Client: What surface does this 74-residue minibinder cover on its target, a PIN domain-containing protein from Bacteroidota?

The target: MRHLFLDTNVLIDFLADRKPFSIDAAKLFNHALNKKATIYLATVSYNNIYYIIRQTSSHADAINILSELQDWTEAIDVSKEVIRQALKSDFRDFEDAIQYHCAKALPIIDCIVTRDTKDFRTSSIPTMTPREALTLIDNTSQT

The starting binder: GEEEEFKRFIREYLSEEEVREILRRLEKNPRFLERLAEALAEGDEEAFRVLARFAFGEELMERAAEAFRKYKAR

Predicted complex (target, then binder):
């Protein structure tokens, strides 16, 4: 079982069908459906996903999609300590700093999954593209 | 095309109430309809199940996936 923290962009890639990025993102969700991986996200990602979905869908549809996301993924709270650490960090994007410190707070996390690993270059946690994370999951299934 | 085949598929295998609810949910999210239709045409049950789960929930997804297997076995 692999424990994957997905950054907001990877989640949106699947949910909003942002091709070609949605293809590997969908495969990550397929592994979660088949219980080969557990997907984690920061609670702040819900707000960002909601507003992206609302660009093309109703409030009711956005709530339905987010409710399904909640049912089969694990959310990590953005605590006061996470915020304090994010404010002190060197990340260019404040949301990336928040996500990093959420993932760091949960030692079971195997990696942070992102389209651009350079955004997490200073991470003490392994960072991987969706393609690399799929390879990690496949290799675990073989062992 | 593929979207009309998907609509014909659910009408054939699911109850009128189930079809109405699925279509109601998909009306406001046409990208899920397109993606579901592609998965049906390709025979990709794994993609179909993930998309269905997000589009109309676990209960209807399981009904549609059972129907998917029957439809593709013909």
């Amino acid at each position: 079982m692999r424990h994957l923290f997905l950054d907001t962009n990877v989640l949106i890639d699947f949910l909003a069908d942002r091709k070609p990025f949605s293809i590997d993102a969908a495969k990550l969700f397929n592994h979660a459906l088949n219980k080969k991986a557990t997907i984690y996200l920061a609670t702040v990602s819900y707000n960002n996903i909601y507003y992206i979905i609302r660009q093309t869908s109703s409030h009711a549809d956005a709530i339905n999609i987010l409710s399904e996301l909640q049912d089969w993924t694990e959310a990590i709270d953005v605590s006061k300590e996470v915020i304090r650490q994010a404010l002190k960090s060197d990340f260019r994007d404040f949301e990336d700093a928040i996500q990093y410190h959420c993932a760091k707070a949960l030692p079971i996390i195997d990696c942070i999954v992102t389209r651009d690993t350079k955004d997490f270059r200073t991470s003490s946690i392994p960072t991987m593209t969706p393609r690399e994370a799929l390879t990690l999951i496949d290799n675990t299934s073989q062992t | 095309g593929e979207e009309e085949e998907f609509k014909r598929f659910i009408r054939e295998y699911l109850s009128e109430e189930e079809v109405r609810e699925i279509l109601r949910r998909l009306e406001k999210n046409p990208r899920f309809l397109e993606r579901l239709a592609e998965a049906l045409a390709e025979g990709d049950e794994e993609a179909f199940r993930v998309l269905a789960r997000f589009a109309f929930g676990e209960e209807l997804m399981e009904r549609a996936a059972e129907a998917f297997r029957k439809y593709k076995a013909r």

Consultant: A mostly helical patch, where the target's hydrophobic F14, L15, F29, I65, L69 and W72 are bordered by its charged D17, K19, K27, D61 and E68. All structures and binding effects here are computed rather than measured, and rest on a model's judgment of the interface.

Client: On the binder, loop residue N29 grazes target S57, D61 and I65, while F54 in helix 4 rests against target F14, L15, F29, E68, L69 and W72. Does swapping N to L at position 29 and F to L at position 54 leave binding unchanged?

Consultant: No, predicted binding goes up, making this the best design so far. Binder L29 settles against target D61, and L54 against target I65, L69 and W72. Leucine may fit that side of the patch better, though either swap could be responsible.

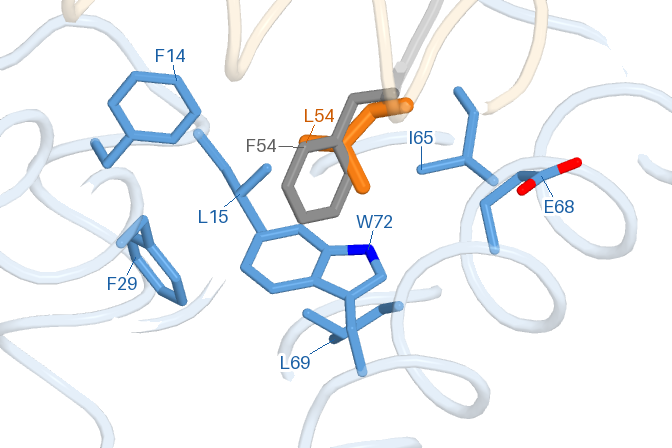
F to L at position 54, with the old side chain gray, the new one orange, and target residues including I65, L69 and W72 blue. Only one of the repeated predictions is pictured each time, with dashes for its possible hydrogen bonds; the text goes by what most predictions agree on, which may be fewer bonds.

Client: Binder F32 in helix 3 touches target I65, and E46 in helix 4 touches target K27 and N30. Do F to R at position 32 and E to D at position 46 make a better binder?

Consultant: No, a far worse one is predicted, with no reliable placement on the target. Putting a charge against hydrophobic target I65 is a plausible cause.

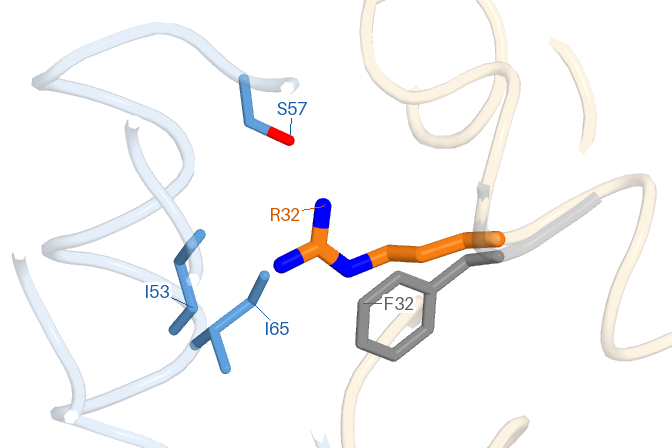
F to R at position 32, overlaid on the earlier pose near target I53, S57 and I65.

Client: Binder L29 touches target D61, L54 meets the hydrophobic patch, and E38 in helix 3 pairs with target K19 near the like-charged D17. Can you tell me whether L to N at position 29, E to R at position 38 and L to M at position 54 damage the interface?

Consultant: Yes, binding likely suffers. Binder N29 makes a backbone hydrogen bond with target D61, R38 pairs with target D17 but nears K19, and M54 adds target F14 and E68. Those contacts don't explain the drop; giving up the leucines may.

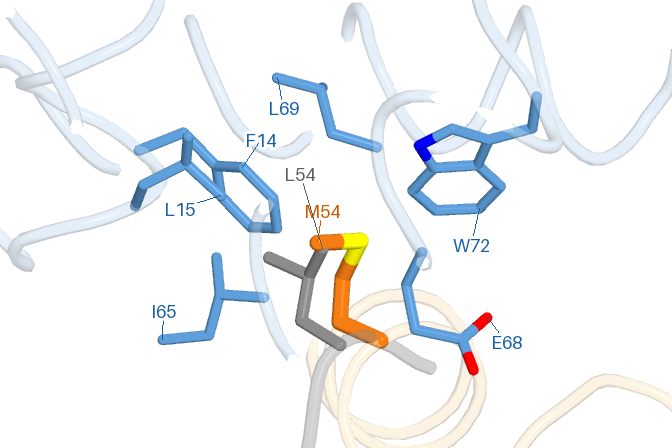
L to M at position 54, among target F14, I65, L69 and W72.

Client: Binder L29 leans on target D61, and R31 in helix 3 on target T56. Could you check whether L to F at position 29 and R to K at position 31 give the target a stronger partner?

Consultant: No, a much weaker one is expected, and no dependable complex emerges. The ring may crowd the loop, or lysine may replace arginine poorly.

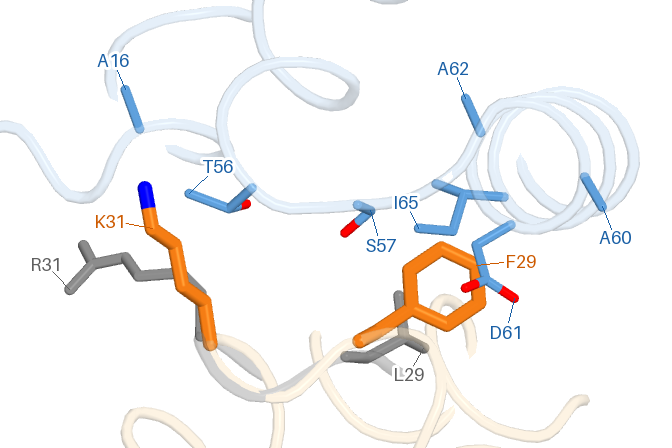
L to F at position 29 and R to K at position 31, overlaid on the earlier pose near target T56 and D61.

Client: Binder R35 in helix 3 hydrogen-bonds to the backbone of target F14 and L15 and forms a salt bridge with D17. Binder E38 pairs with target K19. Do R to F at position 35 and E to D at position 38 leave binding unchanged?

Consultant: No, predicted binding falls sharply, and the binder's position becomes uncertain. Phenylalanine cannot supply arginine's polar bonds, which probably anchor this edge.

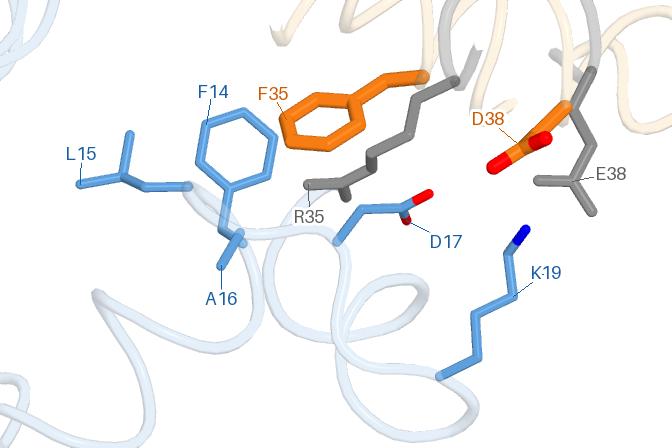
R to F at position 35 and E to D at position 38, near target F14, L15, D17 and K19.

Client: Binder E46 touches target K27 and N30, V50 in the same helix touches target F14, F29, N30, L33 and W72, and L54 touches target I65, L69 and W72. Do E to S at position 46, V to W at position 50 and L to K at position 54 improve the binder?

Consultant: No, it is modelled as far worse, without a convincing bound arrangement. The hydrophobic patch may reject tryptophan's bulk, lysine's charge, or both.

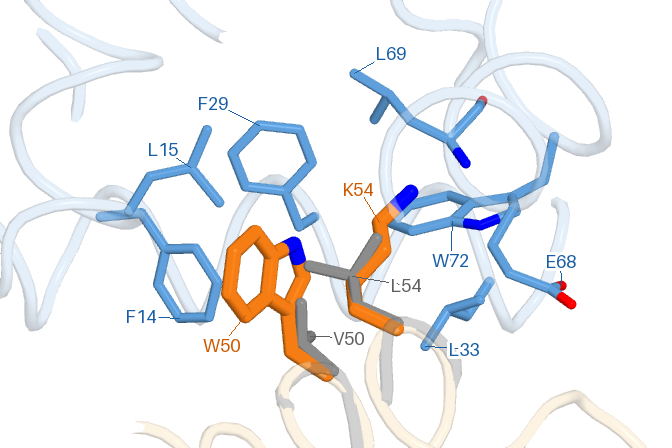
V to W at position 50 and L to K at position 54, overlaid on the earlier pose near target F14, F29 and W72.

Client: Binder E38 sits by target D17 and K19, and E46 by target K27 and N30. Would E to K at position 38 and E to D at position 46 damage the interface?

Consultant: No, binding likely benefits greatly, and this becomes the best design so far. Binder K38 pairs with target D17, though near K19. Binder D46 touches target A26, forms a salt bridge with K27 and hydrogen-bonds to N30. The shorter acid may aim its charge better, but neither swap is isolated. The earlier failure containing D46 now points toward its companion, R32.

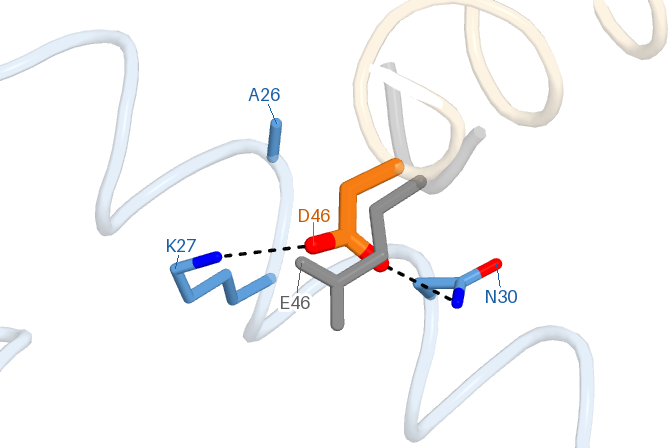
E to D at position 46, beside target A26, K27 and N30.

Client: In binder helix 4, R49 hydrogen-bonds to target N30 and N34, while R53 lies against target L33 and W72 and pairs with E68. Do R to S at position 49 and R to H at position 53 give the target a stronger partner?

Consultant: No, a far weaker one is predicted. Binder S49 only brushes target N30 and L33. Binder H53 keeps target L33 and W72, hydrogen-bonding to the latter, but lacks the salt bridge, possibly the costly loss.

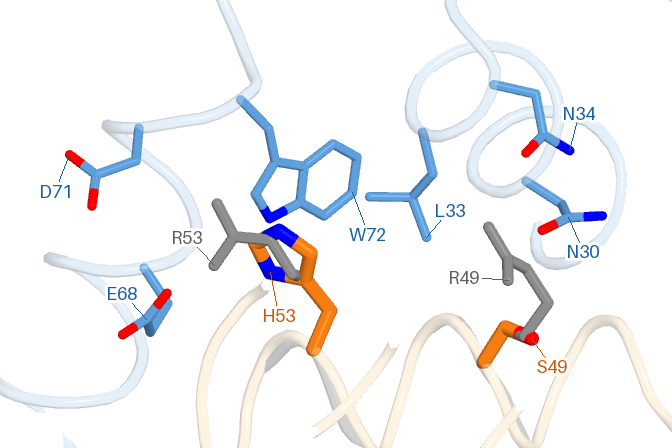
R to S at position 49 and R to H at position 53, near target N30, L33, E68 and W72.

Client: Binder A47 in helix 4 skims target F14 and A26, and L54 meets target I65, L69 and W72. Do A to Q at position 47 and L to M at position 54 leave binding unchanged?

Consultant: No, computed binding drops steeply. Binder Q47 only grazes target A26, and M54 spreads to target F14, L15 and E68 while leaving I65. Binder L29 and F32 lose their respective holds on target D61 and I65, suggesting that the longer side chains shift the binder.

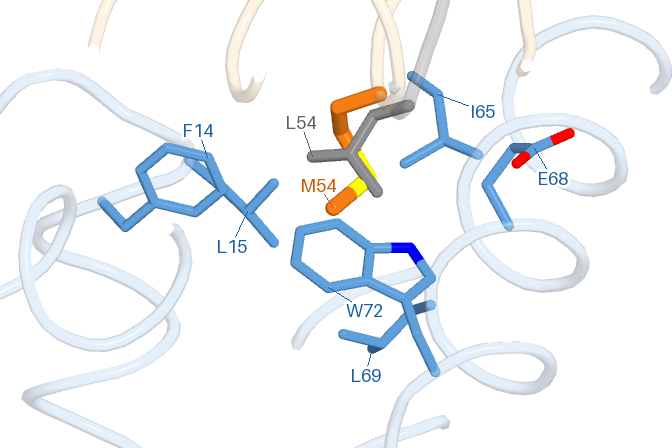
L to M at position 54, with target F14, L15, I65 and W72.

Client: Binder R31 touches target T56, R35 holds target F14, L15 and D17, and binder A64 in helix 5 has no lasting contact. Do R to K at position 31, R to L at position 35 and A to V at position 64 make a better binder?

Consultant: No, a much worse one is expected, with no trustworthy docking. As with phenylalanine, leucine at position 35 forfeits arginine's polar bonds, a likely contributor.

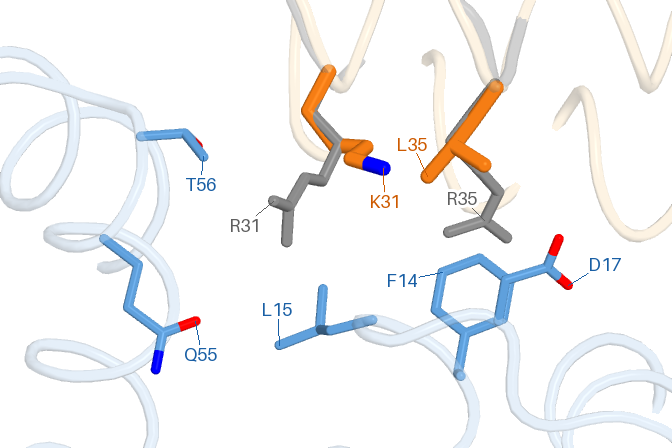
R to K at position 31 and R to L at position 35, overlaid on the earlier pose near target F14, D17 and T56.

Client: Binder R31 meets target T56, and L51 in helix 4 meets target F14. Can you tell me whether R to K at position 31 and L to F at position 51 harm the interface?

Consultant: Yes, binding likely suffers badly. Binder K31 keeps target T56, and F51 touches target L15 as well as F14, so the contacts offer no clear explanation.

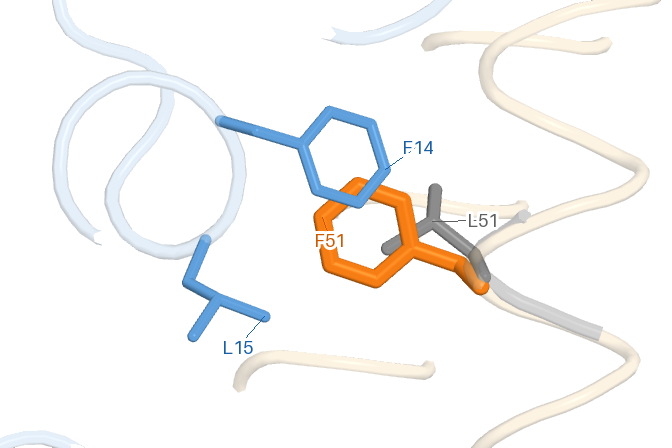
L to F at position 51, beside target F14 and L15.

Client: Binder F32 rests on target I65, and R53 engages target L33, E68 and W72. Could you check whether F to Q at position 32 and R to H at position 53 yield a stronger partner?

Consultant: No, a far weaker one is modelled. Binder Q32 still reaches target I65, and H53 target L33 and W72, but the salt bridges to target E68 and D17 disappear, and binder L54 leaves target L69. Both H53 variants fare poorly, hinting that arginine's reach and charge matter.

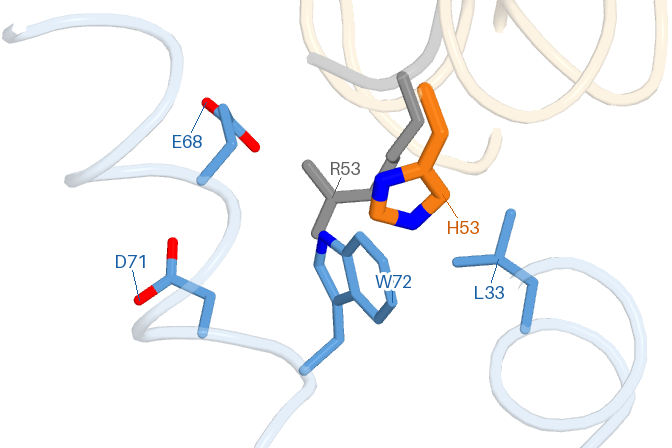
R to H at position 53, near target L33, E68, D71 and W72.

Client: Binder V50 touches target F14, F29 and W72, and L54 touches target I65, L69 and W72. Do V to I at position 50 and L to D at position 54 leave binding unchanged?

Consultant: No, predicted binding plunges, and the variant finds no reliable seat. Burying an acid among hydrophobic residues is the likelier culprit, although isoleucine's extra bulk could contribute.

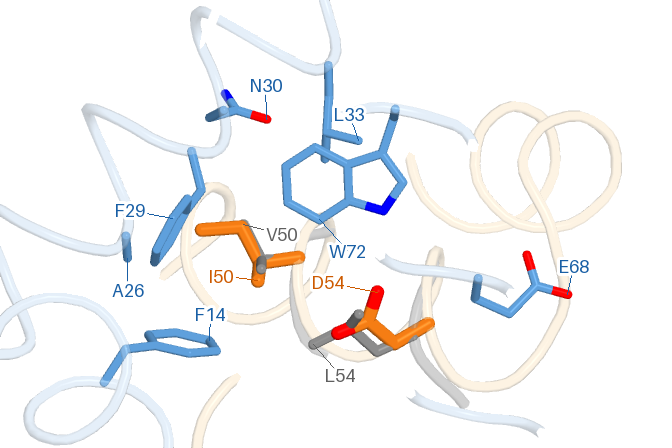
V to I at position 50 and L to D at position 54, overlaid on the earlier pose near target F14, F29 and W72.

Client: Binder R25 in helix 2 has no regular contact, while D46 bonds with target K27 and N30. Do R to Y at position 25 and D to V at position 46 make a better binder?

Consultant: No, the prediction is a worse one. Binder Y25 stays unengaged, and V46 touches target A26, K27 and N30 without the polar bonds, which probably accounts for some of the decline. Binder K38 also loses its bridge to target D17, and L54 leaves target I65.

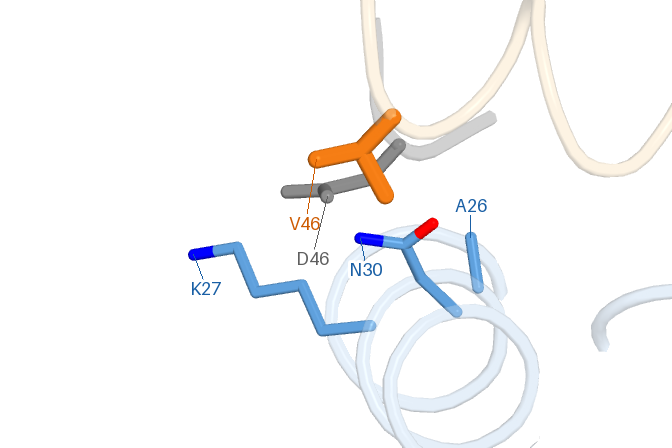
D to V at position 46, beside target A26, K27 and N30.

Client: Binder K28 in helix 2 grazes target D61, R49 hydrogen-bonds to target N30 and N34, and binder E58 in helix 5 has no stable contact. Would K to R at position 28, R to A at position 49 and E to K at position 58 damage the interface?

Consultant: No, they likely benefit binding, giving a new best design so far. Binder R28 forms a salt bridge with target D61, a plausible source of the gain. Binder A49 only skims target N30 and L33, and K58 target E68. The binder's R49 hydrogen bonds and K38 bridge to target D17 are gone, so neither seems essential.

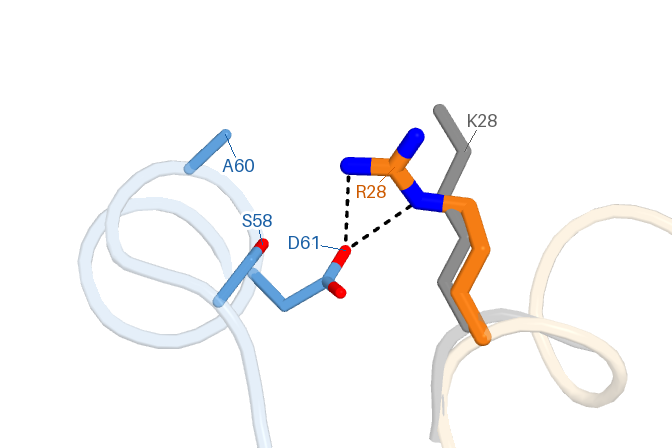
K to R at position 28, near target S58, A60 and D61.

Client: Binder R28 now pairs with target D61, and L54 still meets target I65, L69 and W72. Do R to Y at position 28 and L to I at position 54 give the target a stronger partner?

Consultant: No, a much weaker one is predicted. Binder Y28 hardly reaches target D61, and I54 trades target I65 and L69 for F14. The lost charge, or isoleucine's branching close to the backbone, may unsettle the fit.

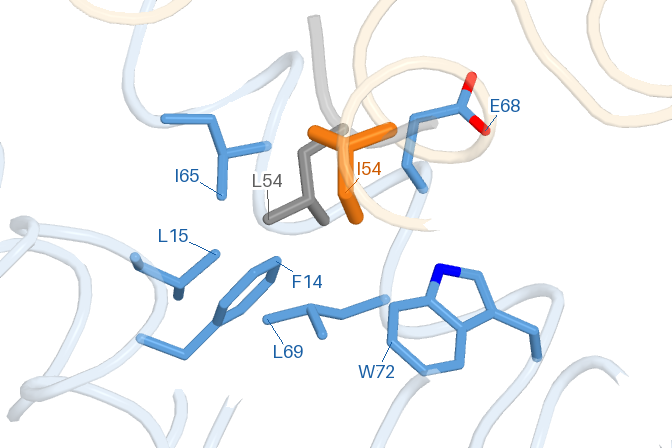
L to I at position 54, among target F14, I65, L69 and W72.

Client: Binder R31 touches target T56, while binder F48 and A55 in helix 4 make no consistent target contact. Do R to K at position 31, F to L at position 48 and A to V at position 55 leave binding unchanged?

Consultant: No, computed binding goes far down. Binder K31 keeps target T56 and the other two remain unengaged, so contacts don't explain it. The binder's own packing may suffer, though every K31 variant also fares badly, always alongside other swaps.

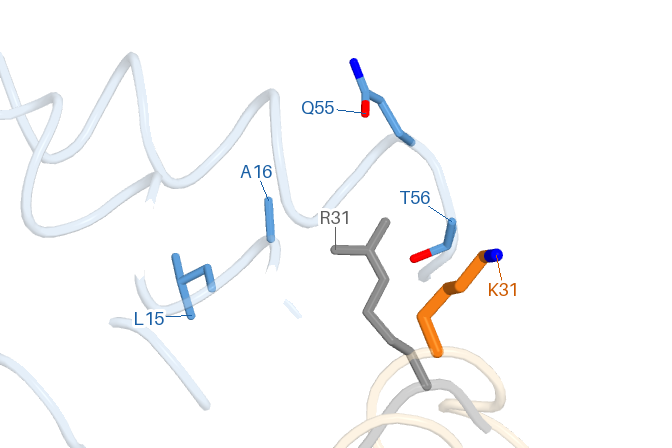
R to K at position 31, near target Q55 and T56.

Client: Binder F32 lies against target I65, and L51 against target F14. Do F to W at position 32 and L to W at position 51 make a better binder?

Consultant: No, a far worse one is expected. Both keep those neighbours, and W51 adds target D17, but binder R35 loses its hydrogen bond to target F14. The large rings may push nearby contacts out of alignment.

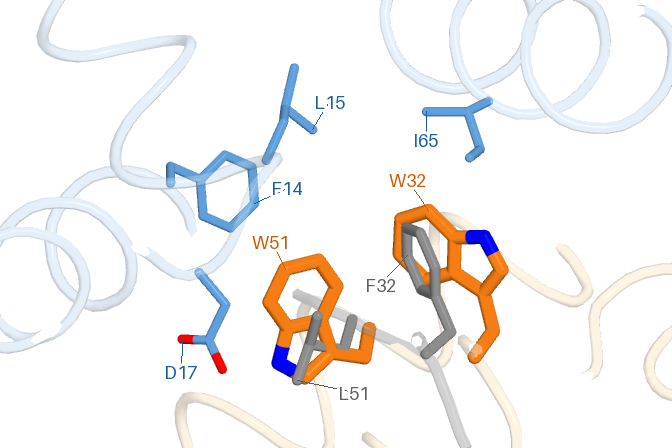
F to W at position 32 and L to W at position 51, near target F14, D17 and I65.

Client: Which design comes out best overall?

Consultant: The one carrying R28, L29, K38, D46, A49, L54 and K58. It is predicted to bind far better than the start, with a confidently modelled interface.

Its sequence: GEEEEFKRFIREYLSEEEVREILRRLERLPRFLERLAKALAEGDEDAFAVLARLAFGKELMERAAEAFRKYKAR

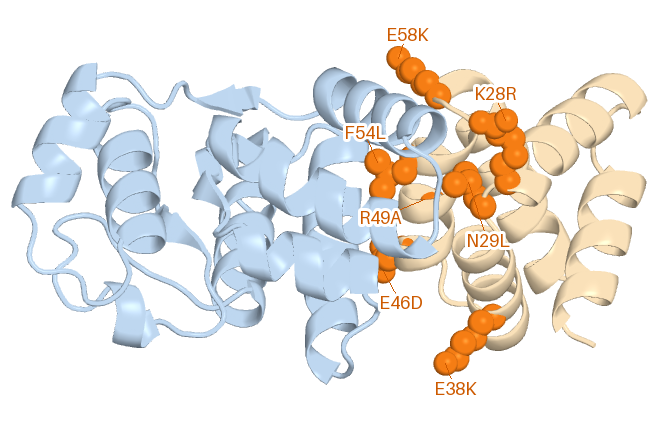
The whole final complex, with the target pale blue, the binder pale orange, and side chains that differ from the start as orange spheres.

Client: So what does this target want from a binder?

Consultant: The predictions favor a centre of moderately sized hydrophobic side chains: binder V50 and L51 on target F14, L54 on target I65, L69 and W72, and F32 on target I65.

Around it, they favor matched polar partners: binder R35 for target D17 and the backbone of F14 and L15, D46 for target K27 and N30, R53 for target E68 and D71, and R28, with L29 alongside, for target D61. Binder R31 on target T56 seems worth keeping, while position 49 can be small.

They disfavor charges or larger rings in the centre, replacing leucine at position 54, and stripping polar bonds from positions 35, 46 and 53. Since the swaps come in groups, each preference is an inference, but fit appears to count for more than simply touching more of the target.